The target was a phage protein from Enterobacterales.

Target sequence: MTPIQFIEKNVISELVKQGFDNTVARISADRAVDHYRRSASASAKGKMFDDCLCIAKAWAKKYQKNKVLM

Starting minibinder sequence: NNPPPPAPDEEYAILMRQVIRALREQGLSKKDIEFVREIFRKREVRAIGRLFMFFWENPEPSREALLRKLKDIRKFLAQ

Folding the sequences together gives this model.
Amino acid sequence: MTPIQFIEKNVISELVKQGFDNTVARISADRAVDHYRRSASASAKGKMFDDCLCIAKAWAKKYQKNKVLM
Amino acid sequence: NNPPPPAPDEEYAILMRQVIRALREQGLSKKDIEFVREIFRKREVRAIGRLFMFFWENPEPSREALLRKLKDIRKFLAQ
């Protein structure tokens, strides 16, 4: 399992557990993957999943409230 | 029509066994092994993510790297 696969699966699963729609969770996880791809710092890798989940949750709150932004 | 995403339980079990094997190989304590089991039992996803990324970058970590990582995770979970 690659880091991108891990982020996708676990971010989606956590957002669905928190009550977000599956489509919202998938699109929000894509934003977290975008963040992962932009990250170049090895020193940030210890918190990388935390940061990705935080970013995805912020996007999911926006998308769930306003589906037009999706 | 999308199959539901597989529960992470199978991947978690594989990762947990990899982590515990590394702890045993490097002679870490039974308390450290039990701490890792507790992380997975509780589904502490942020601690699990830290372990995943660590082992992705360090598949055969030294004893000192393991001790430092577990100390960091204990500190994180105590917040």

All structures and binding effects described here were predicted by computation, and experiments might show something different.

## Mutant 1: Arg46 and Phe52

Changing binder Arg46 to Ile and Phe52 to Gly gave a mutant that ranked far worse than the starting design. Both positions lay in helix 3, where Arg46 had rested against target Asp50 and Phe52 had covered target Met1, Thr2, Pro3 and Phe6. The mutant could not be placed reliably on the target. Glycine removes the entire aromatic side chain and tends to loosen helices, a plausible cause, although the loss of arginine may also have mattered.

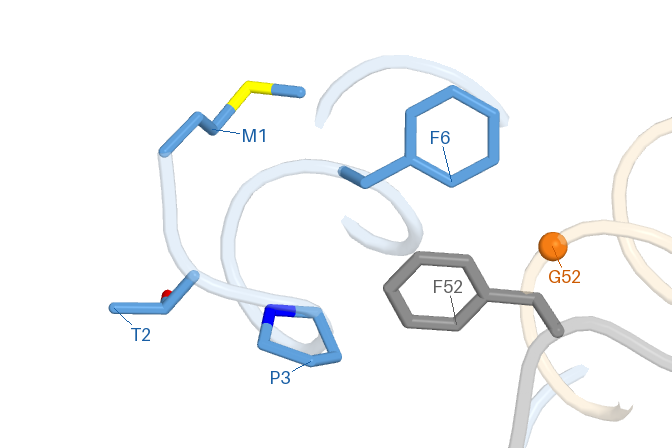
Binder Phe52 to Gly, with the old residue in gray, the new one in orange, and target Met1, Thr2, Pro3 and Phe6 in blue. These views use one predicted model apiece and draw its polar contacts as dashes; the text goes by what most predictions agree on, which may be fewer bonds.

## Mutant 2: Val45 and Phe52

Replacing two helix 3 residues, Val45 to Tyr and Phe52 to Leu, was predicted to be very harmful. Binder Val45 had sat against target Glu14 and Phe49, and Phe52 against the target's N-terminal patch. No dependable complex emerged afterward. Tyrosine may have been too bulky for the valine's place, or leucine a poor substitute for a broad, flat ring.

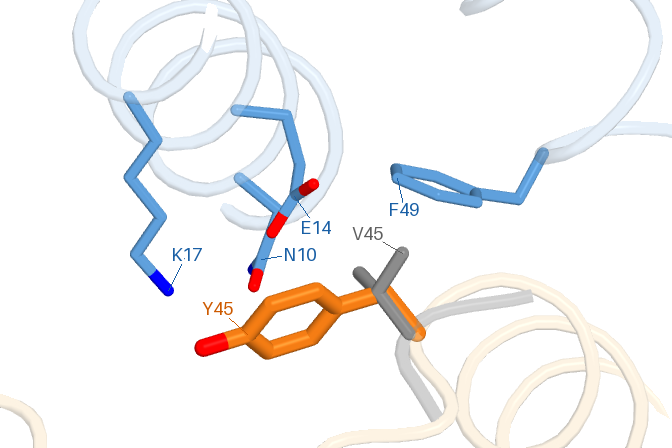
Binder Val45 to Tyr, overlaid on the earlier pose, with target Asn10, Glu14, Lys17 and Phe49.

## Mutant 3: Gly49 and Phe76

With Gly49 to Met in helix 3 and Phe76 to Lys in helix 4, the binder ranked far worse than the starting design. Gly49 had only grazed target Phe6 and Phe49, and Phe76 had scarcely reached target Asp50. The mutant's binding geometry was uncertain. A glycine with little contact can still matter by letting a helix approach closely, so methionine may have caused crowding, though the lysine could also have disturbed the binder.

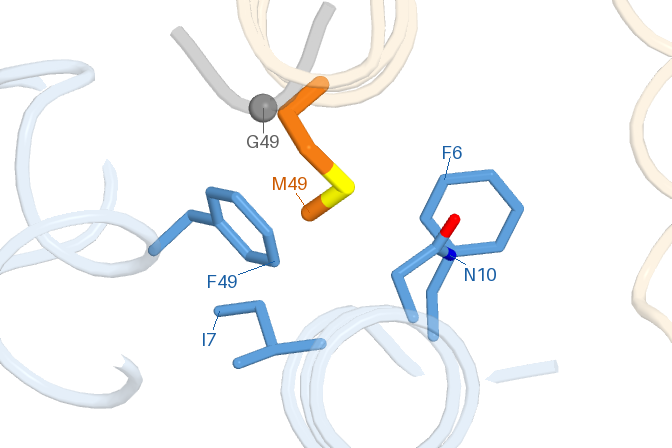
Binder Gly49 to Met beside target Phe6, Ile7, Asn10 and Phe49.

## Mutant 4: Trp56

The single replacement Trp56 to Met was predicted to be very harmful. From binder helix 3, the tryptophan had lain against target Thr2 and Pro3, and without it no convincing arrangement of the two chains was found. Aromatic rings stack well on proline. Since methionine is also hydrophobic, the result suggested that this patch needed the breadth and rigidity of the indole ring.

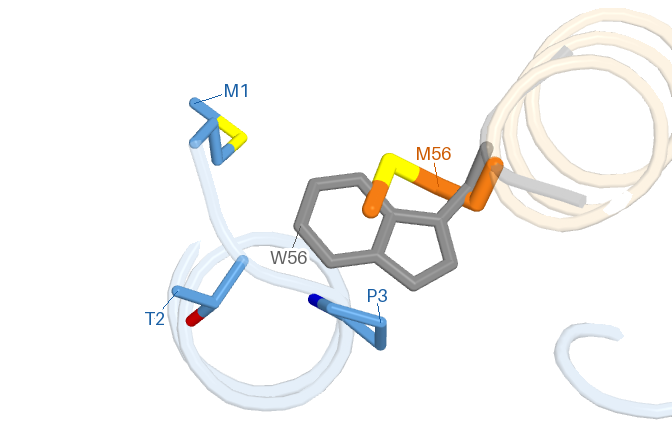
Binder Trp56 to Met near target Met1, Thr2 and Pro3.

## Mutant 5: Pro8 and Phe55

The mutant carrying Pro8 to Val and Phe55 to Leu ranked better and became the best design so far. In the binder's N-terminal loop, Pro8 had only brushed target Asn10 and Ser13, whereas Val8 settled against target Lys9. Binder Pro5 also gained contact with target Ser13. Position 55, in helix 3, had no lasting contact with the target in either form. Removing a proline may have let the loop fit the target helix more closely, but an indirect contribution from Leu55 could not be excluded.

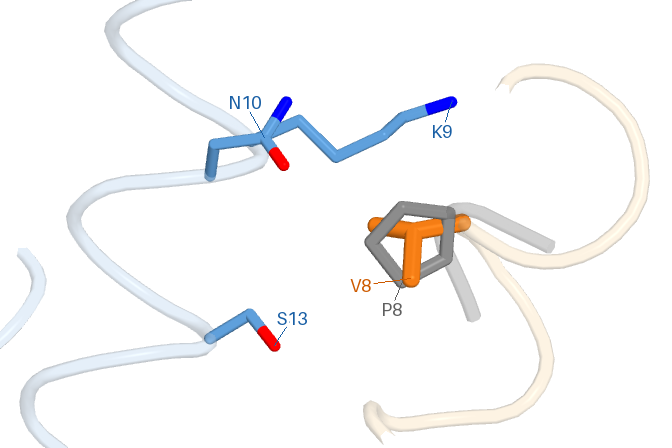
Binder Pro8 to Val with target Lys9, Asn10 and Ser13.

## Mutant 6: Glu11 and Tyr12

Glu11 to Leu and Tyr12 to Gln, made in helix 1 of the binder now carrying Val8 and Leu55, ranked far worse. Glu11 had touched target Met1 and formed a salt bridge with target Lys9, while Tyr12 had both leaned on and hydrogen-bonded to target Asn10. The new complex was too uncertain to interpret. Leucine cannot pair with a charge, and glutamine offers hydrogen bonds without a ring, so either loss could have contributed.

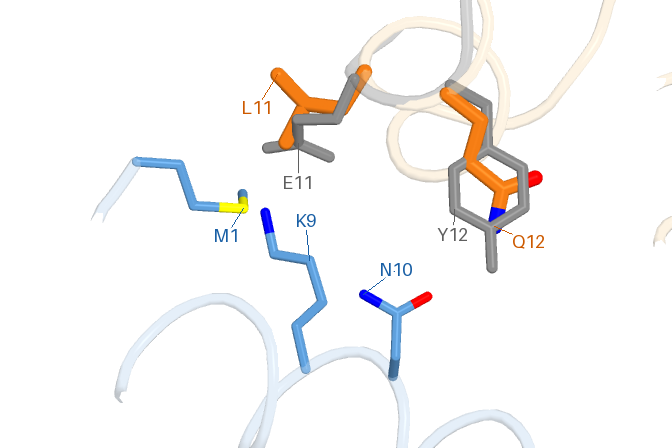
Binder Glu11 to Leu and Tyr12 to Gln, superimposed on the earlier pose, with target Met1, Lys9 and Asn10.

## Mutant 7: Arg46 and Gly49

Together, Arg46 to Tyr and Gly49 to Ile were predicted to be very harmful. Binder Arg46 had lain against target Asp50, and Gly49, a helical turn away, had faced target Phe6 and Phe49. The mutant had no well-defined position on the target. Tyrosine removed a positive charge beside an acid, and isoleucine put branched bulk where space was probably limited.

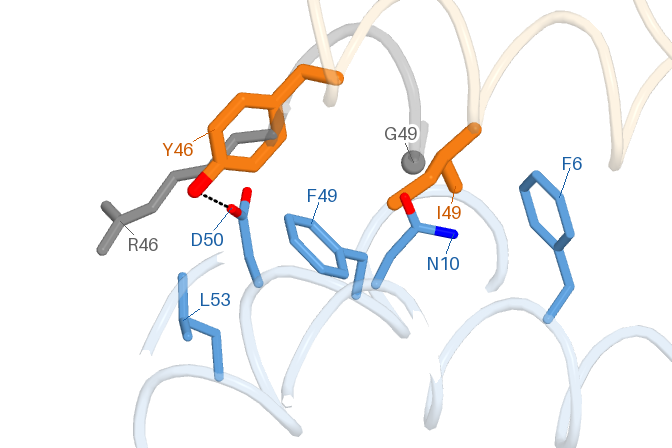
Binder Arg46 to Tyr and Gly49 to Ile among target Phe6, Asn10, Phe49, Asp50 and Leu53.

## Mutant 8: Arg46 and Trp56

Combining Arg46 to Ser with Trp56 to Val made the binder rank far worse than the best design so far. The long side chains that had reached target Asp50 and target Thr2 and Pro3, respectively, were both shortened, and no reliable binding mode remained. Losing tryptophan had been damaging on its own, so this result said little about serine.

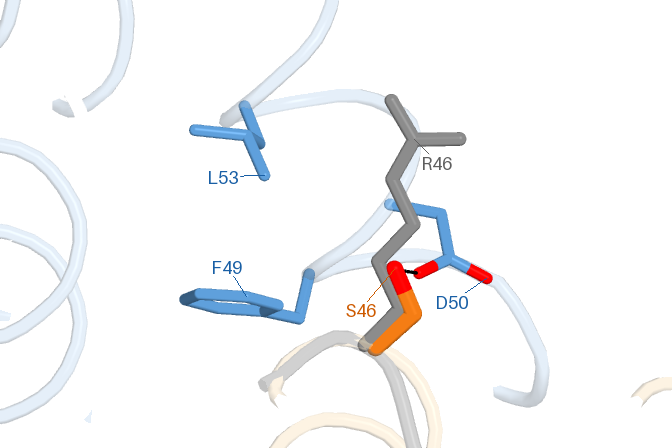
Binder Arg46 to Ser opposite target Phe49, Asp50 and Leu53.

## Mutant 9: Tyrosine at position 11

On its own, Glu11 to Tyr was predicted to be very harmful. The binder's glutamate had met target Met1 and paired with target Lys9, but the tyrosine's contacts could not be established. Either the missing negative charge or the added bulk of the ring might have been responsible.

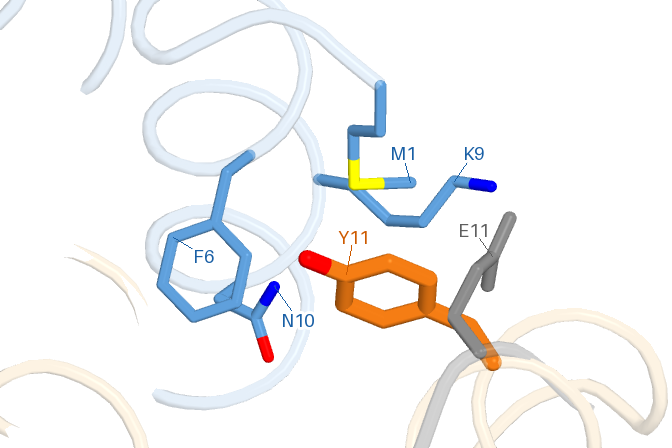
Binder Glu11 to Tyr, laid over the earlier pose, with target Met1, Phe6, Lys9 and Asn10.

## Mutant 10: Alanine at position 11

The Glu11 to Ala mutant ranked far worse than the best design so far. It lacked the carboxylate that had engaged target Lys9 and yielded no trustworthy complex. Alanine is small and favors helices, so crowding or damage to binder helix 1 was unlikely. The lost salt bridge, perhaps with the contact to target Met1, was the simpler explanation.

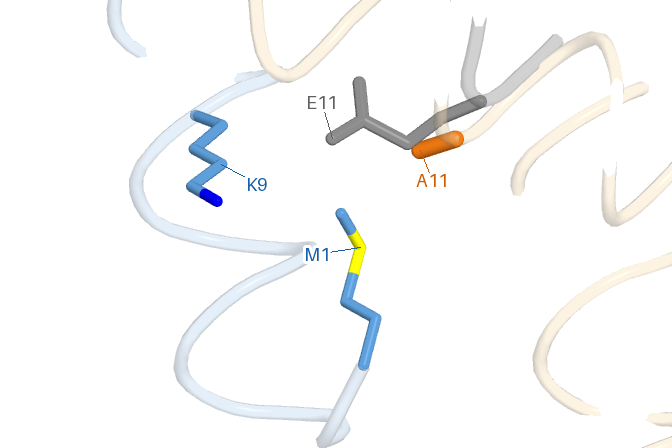
Binder Glu11 to Ala beside target Met1 and Lys9.

## Mutant 11: Aspartate at position 11

Glu11 to Asp was predicted to be helpful, and it joined Val8 and Leu55 in the best design so far. Binder Asp11 kept both the contact with target Met1 and the salt bridge to target Lys9. Set against the neutral replacements, this pointed to negative charge as the key property. The contacts did not explain the advantage over glutamate, though a shorter side chain may give up less freedom on binding.

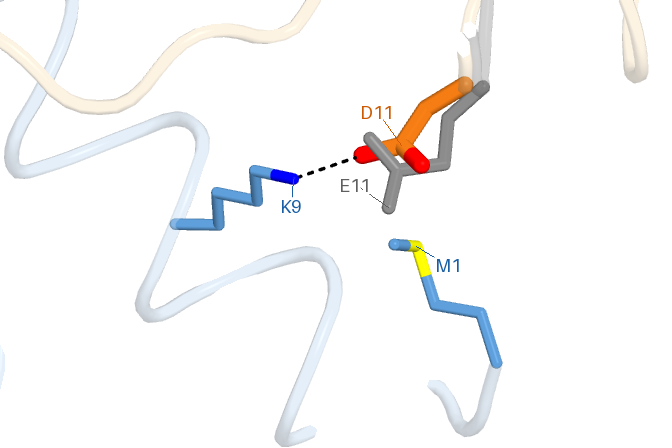
Binder Glu11 to Asp beside target Met1 and Lys9.

## Mutant 12: Pro6 and Val45

A binder with Pro6 to Asn and Val45 to Arg ranked far worse. In the loop, Pro6 had nestled against target Lys9, Ile12 and Ser13, while Val45 had contacted target Glu14 and Phe49. The mutant's placement was unresolved. Although arginine could in principle pair with target Glu14, it may have fitted poorly in a site that held a compact hydrophobic group, and asparagine lacked proline's rigid, nonpolar ring.

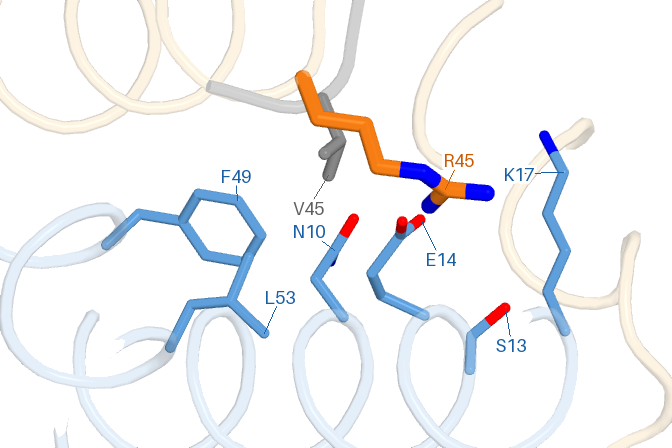
Binder Val45 to Arg with target Asn10, Ser13, Glu14, Lys17, Phe49 and Leu53.

## Mutant 13: Val45 and Gly49

Val45 to Ile with Gly49 to Asn was predicted to be harmful. Binder Ile45 still touched target Phe49 but exchanged target Glu14 for Asn10, and Asn49 pressed against target Phe6 and Phe49, which glycine had hardly reached. Elsewhere, binder Asn2 and the Pro4 backbone engaged target Asn22, and binder Tyr12 met target Phe6. However, binder Pro5 and Pro6 lost their packing against target Ser13, as did binder Ile48 against target Phe6. The added bulk apparently shifted the interface, creating contacts without improving the fit.

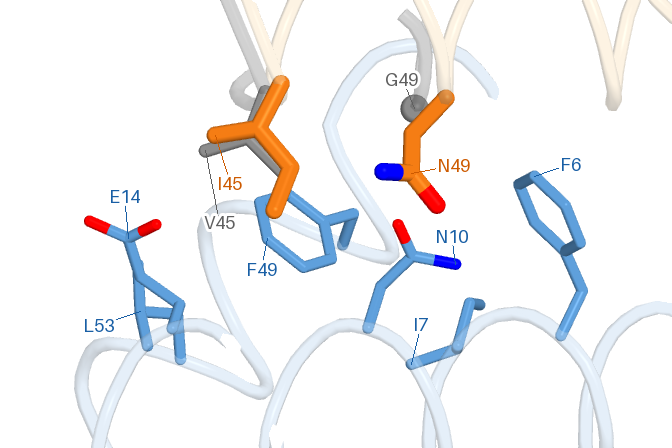
Binder Val45 to Ile and Gly49 to Asn amid target Phe6, Ile7, Asn10, Glu14, Phe49 and Leu53.

## Mutant 14: Pro6 and Arg50

The pairing of Pro6 to Phe and Arg50 to Tyr ranked worse than the best design so far. From helix 3, Arg50 had formed a salt bridge with target Asp50 and a hydrogen bond to the backbone of target Gly46, whereas Tyr50 merely rested on target Gly46 and Lys47. Phe6 in the binder held none of the proline's contacts with target Lys9, Ile12 and Ser13. Binder Pro3 also left target Asn22, and Pro5 left target Ser13 and Val16. A new salt bridge from binder Asp9 to target Lys9 seemingly could not offset these losses.

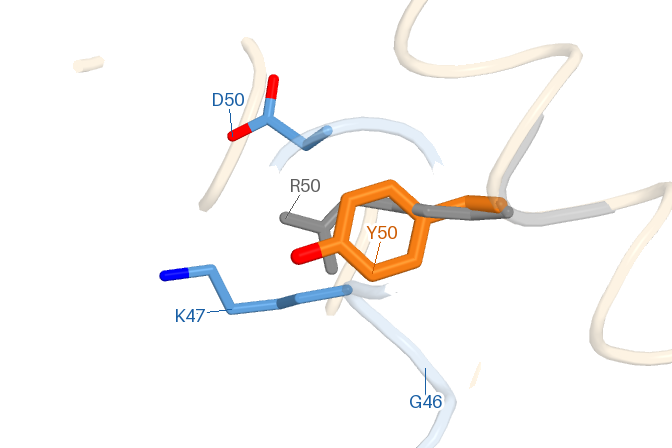
Binder Arg50 to Tyr near target Gly46, Lys47 and Asp50.

## Mutant 15: Val8 and Asp11

Changing Val8 to Glu and Asp11 to Gln was predicted to be very harmful. Binder Glu8 traded the valine's contact with target Lys9 for a hydrogen bond to target Ser13. Gln11 still touched target Met1 and Lys9 but could not form a salt bridge. In the loop, binder Pro3 lost target Asn22, and Pro5 lost target Ser13 and Val16. The binder's net charge was unchanged, suggesting that where the acid sat mattered, although the loss of valine may have shared the blame.

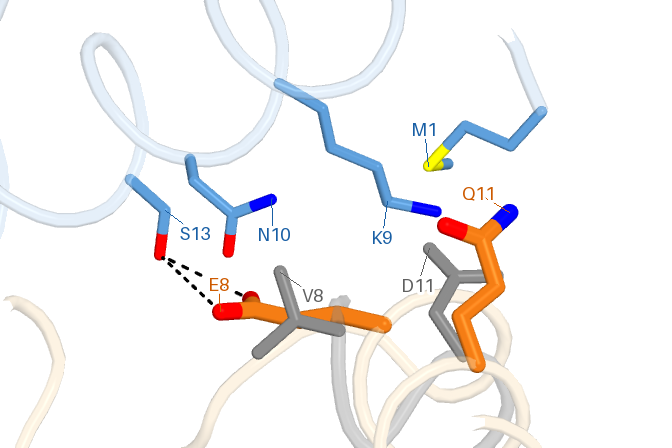
Binder Val8 to Glu and Asp11 to Gln with target Met1, Lys9, Asn10 and Ser13.

## Mutant 16: Pro4 and Phe76

With Pro4 to Leu and Phe76 to Tyr, the binder ranked better, and both replacements passed into the best design so far. Pro4, in the loop, had skimmed target Asn22, while Leu4 made no persistent contact. In helix 4, tyrosine stayed at the fringe of target Asp50, as phenylalanine had. These contacts did not account for the gain, and neither replacement could be credited alone.

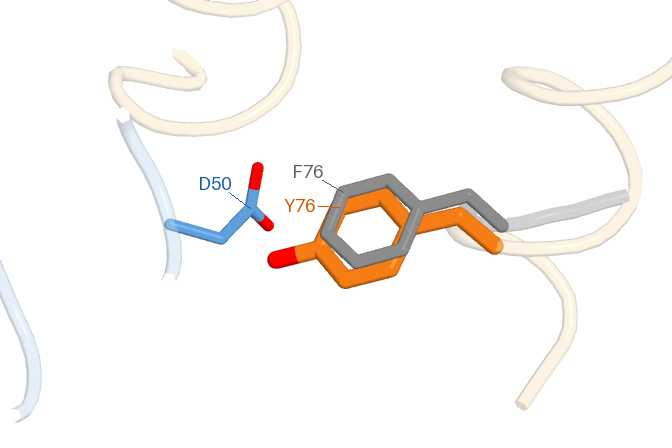
Binder Phe76 to Tyr near target Asp50.

## Mutant 17: Pro5 and Ala7

The loop replacements Pro5 to Ala and Ala7 to Ser were predicted to be harmless but brought no clear gain, and they were not kept. Binder Pro5 had spanned target Ser13, Val16 and Lys17, whereas alanine reached only Val16, and binder Pro3 lost touch with target Asn22. Ser7 preserved the hydrogen bond to target Lys9, presumably because that bond used the backbone. Some of the loop's packing thus appeared dispensable.

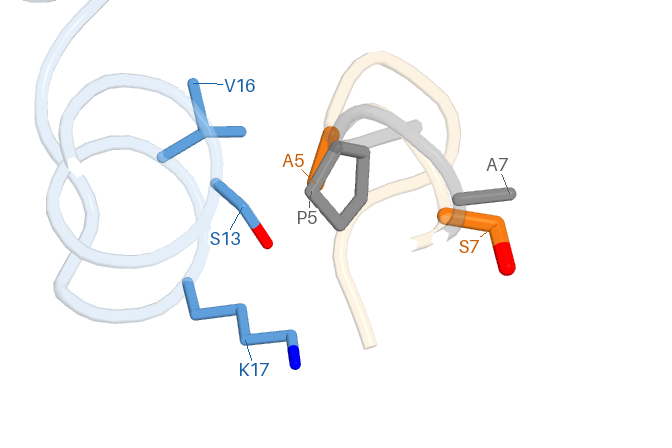
Binder Pro5 to Ala and Ala7 to Ser alongside target Ser13, Val16 and Lys17.

## Mutant 18: Lys69

Lys69 to Arg ranked about the same as the best design so far and was not carried forward. From binder helix 4, either side chain made only glancing contact with target Gly46, so exchanging one positive residue for another probably altered little.

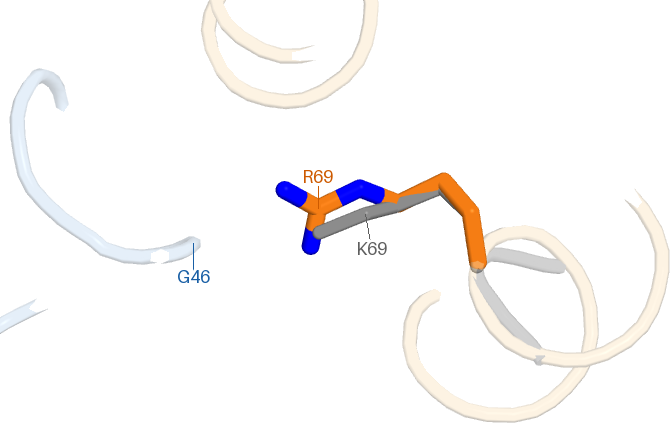
Binder Lys69 to Arg near target Gly46.

## The final design and the target's preferences

The best design overall was mutant 16, which ranked far better than the start. It carried Pro4 to Leu, Pro8 to Val, Glu11 to Asp, Phe55 to Leu and Phe76 to Tyr, and its interface was predicted with confidence.

Final sequence: NNPLPPAVDEDYAILMRQVIRALREQGLSKKDIEFVREIFRKREVRAIGRLFMFLWENPEPSREALLRKLKDIRKYLAQ

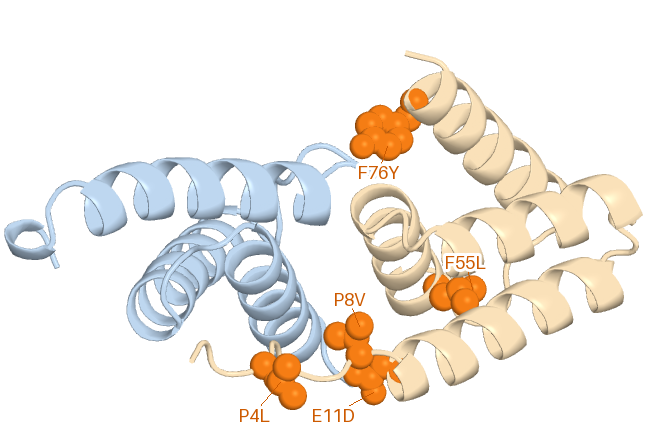
The final complex, with the target in pale blue, the binder in pale orange and the side chains that differ from the start as orange spheres.

The predictions favored a binder whose helix 3 covered the target's N-terminal patch with large hydrophobic side chains: Phe52, Met53 and Trp56, of which only the tryptophan was tested alone. On the same helix, they favored compact Val45 against target Glu14 and Phe49, glycine at position 49, and arginines at 46 and 50 beside target Asp50, although this evidence came from paired replacements.

In helix 1, the clearest preference was for an acid at position 11 facing target Lys9, with aspartate ahead of glutamate, while Tyr12 engaged target Asn10. The favored binder loop followed the target helix through Pro6, the Ala7 backbone and Val8, and positions 4, 5, 7 and 69 tolerated the side chains tried. The predictions argued against neutralizing position 11, removing the rings at 52 and 56, adding bulk at 45 and 49, or giving up Pro6 or either interface arginine.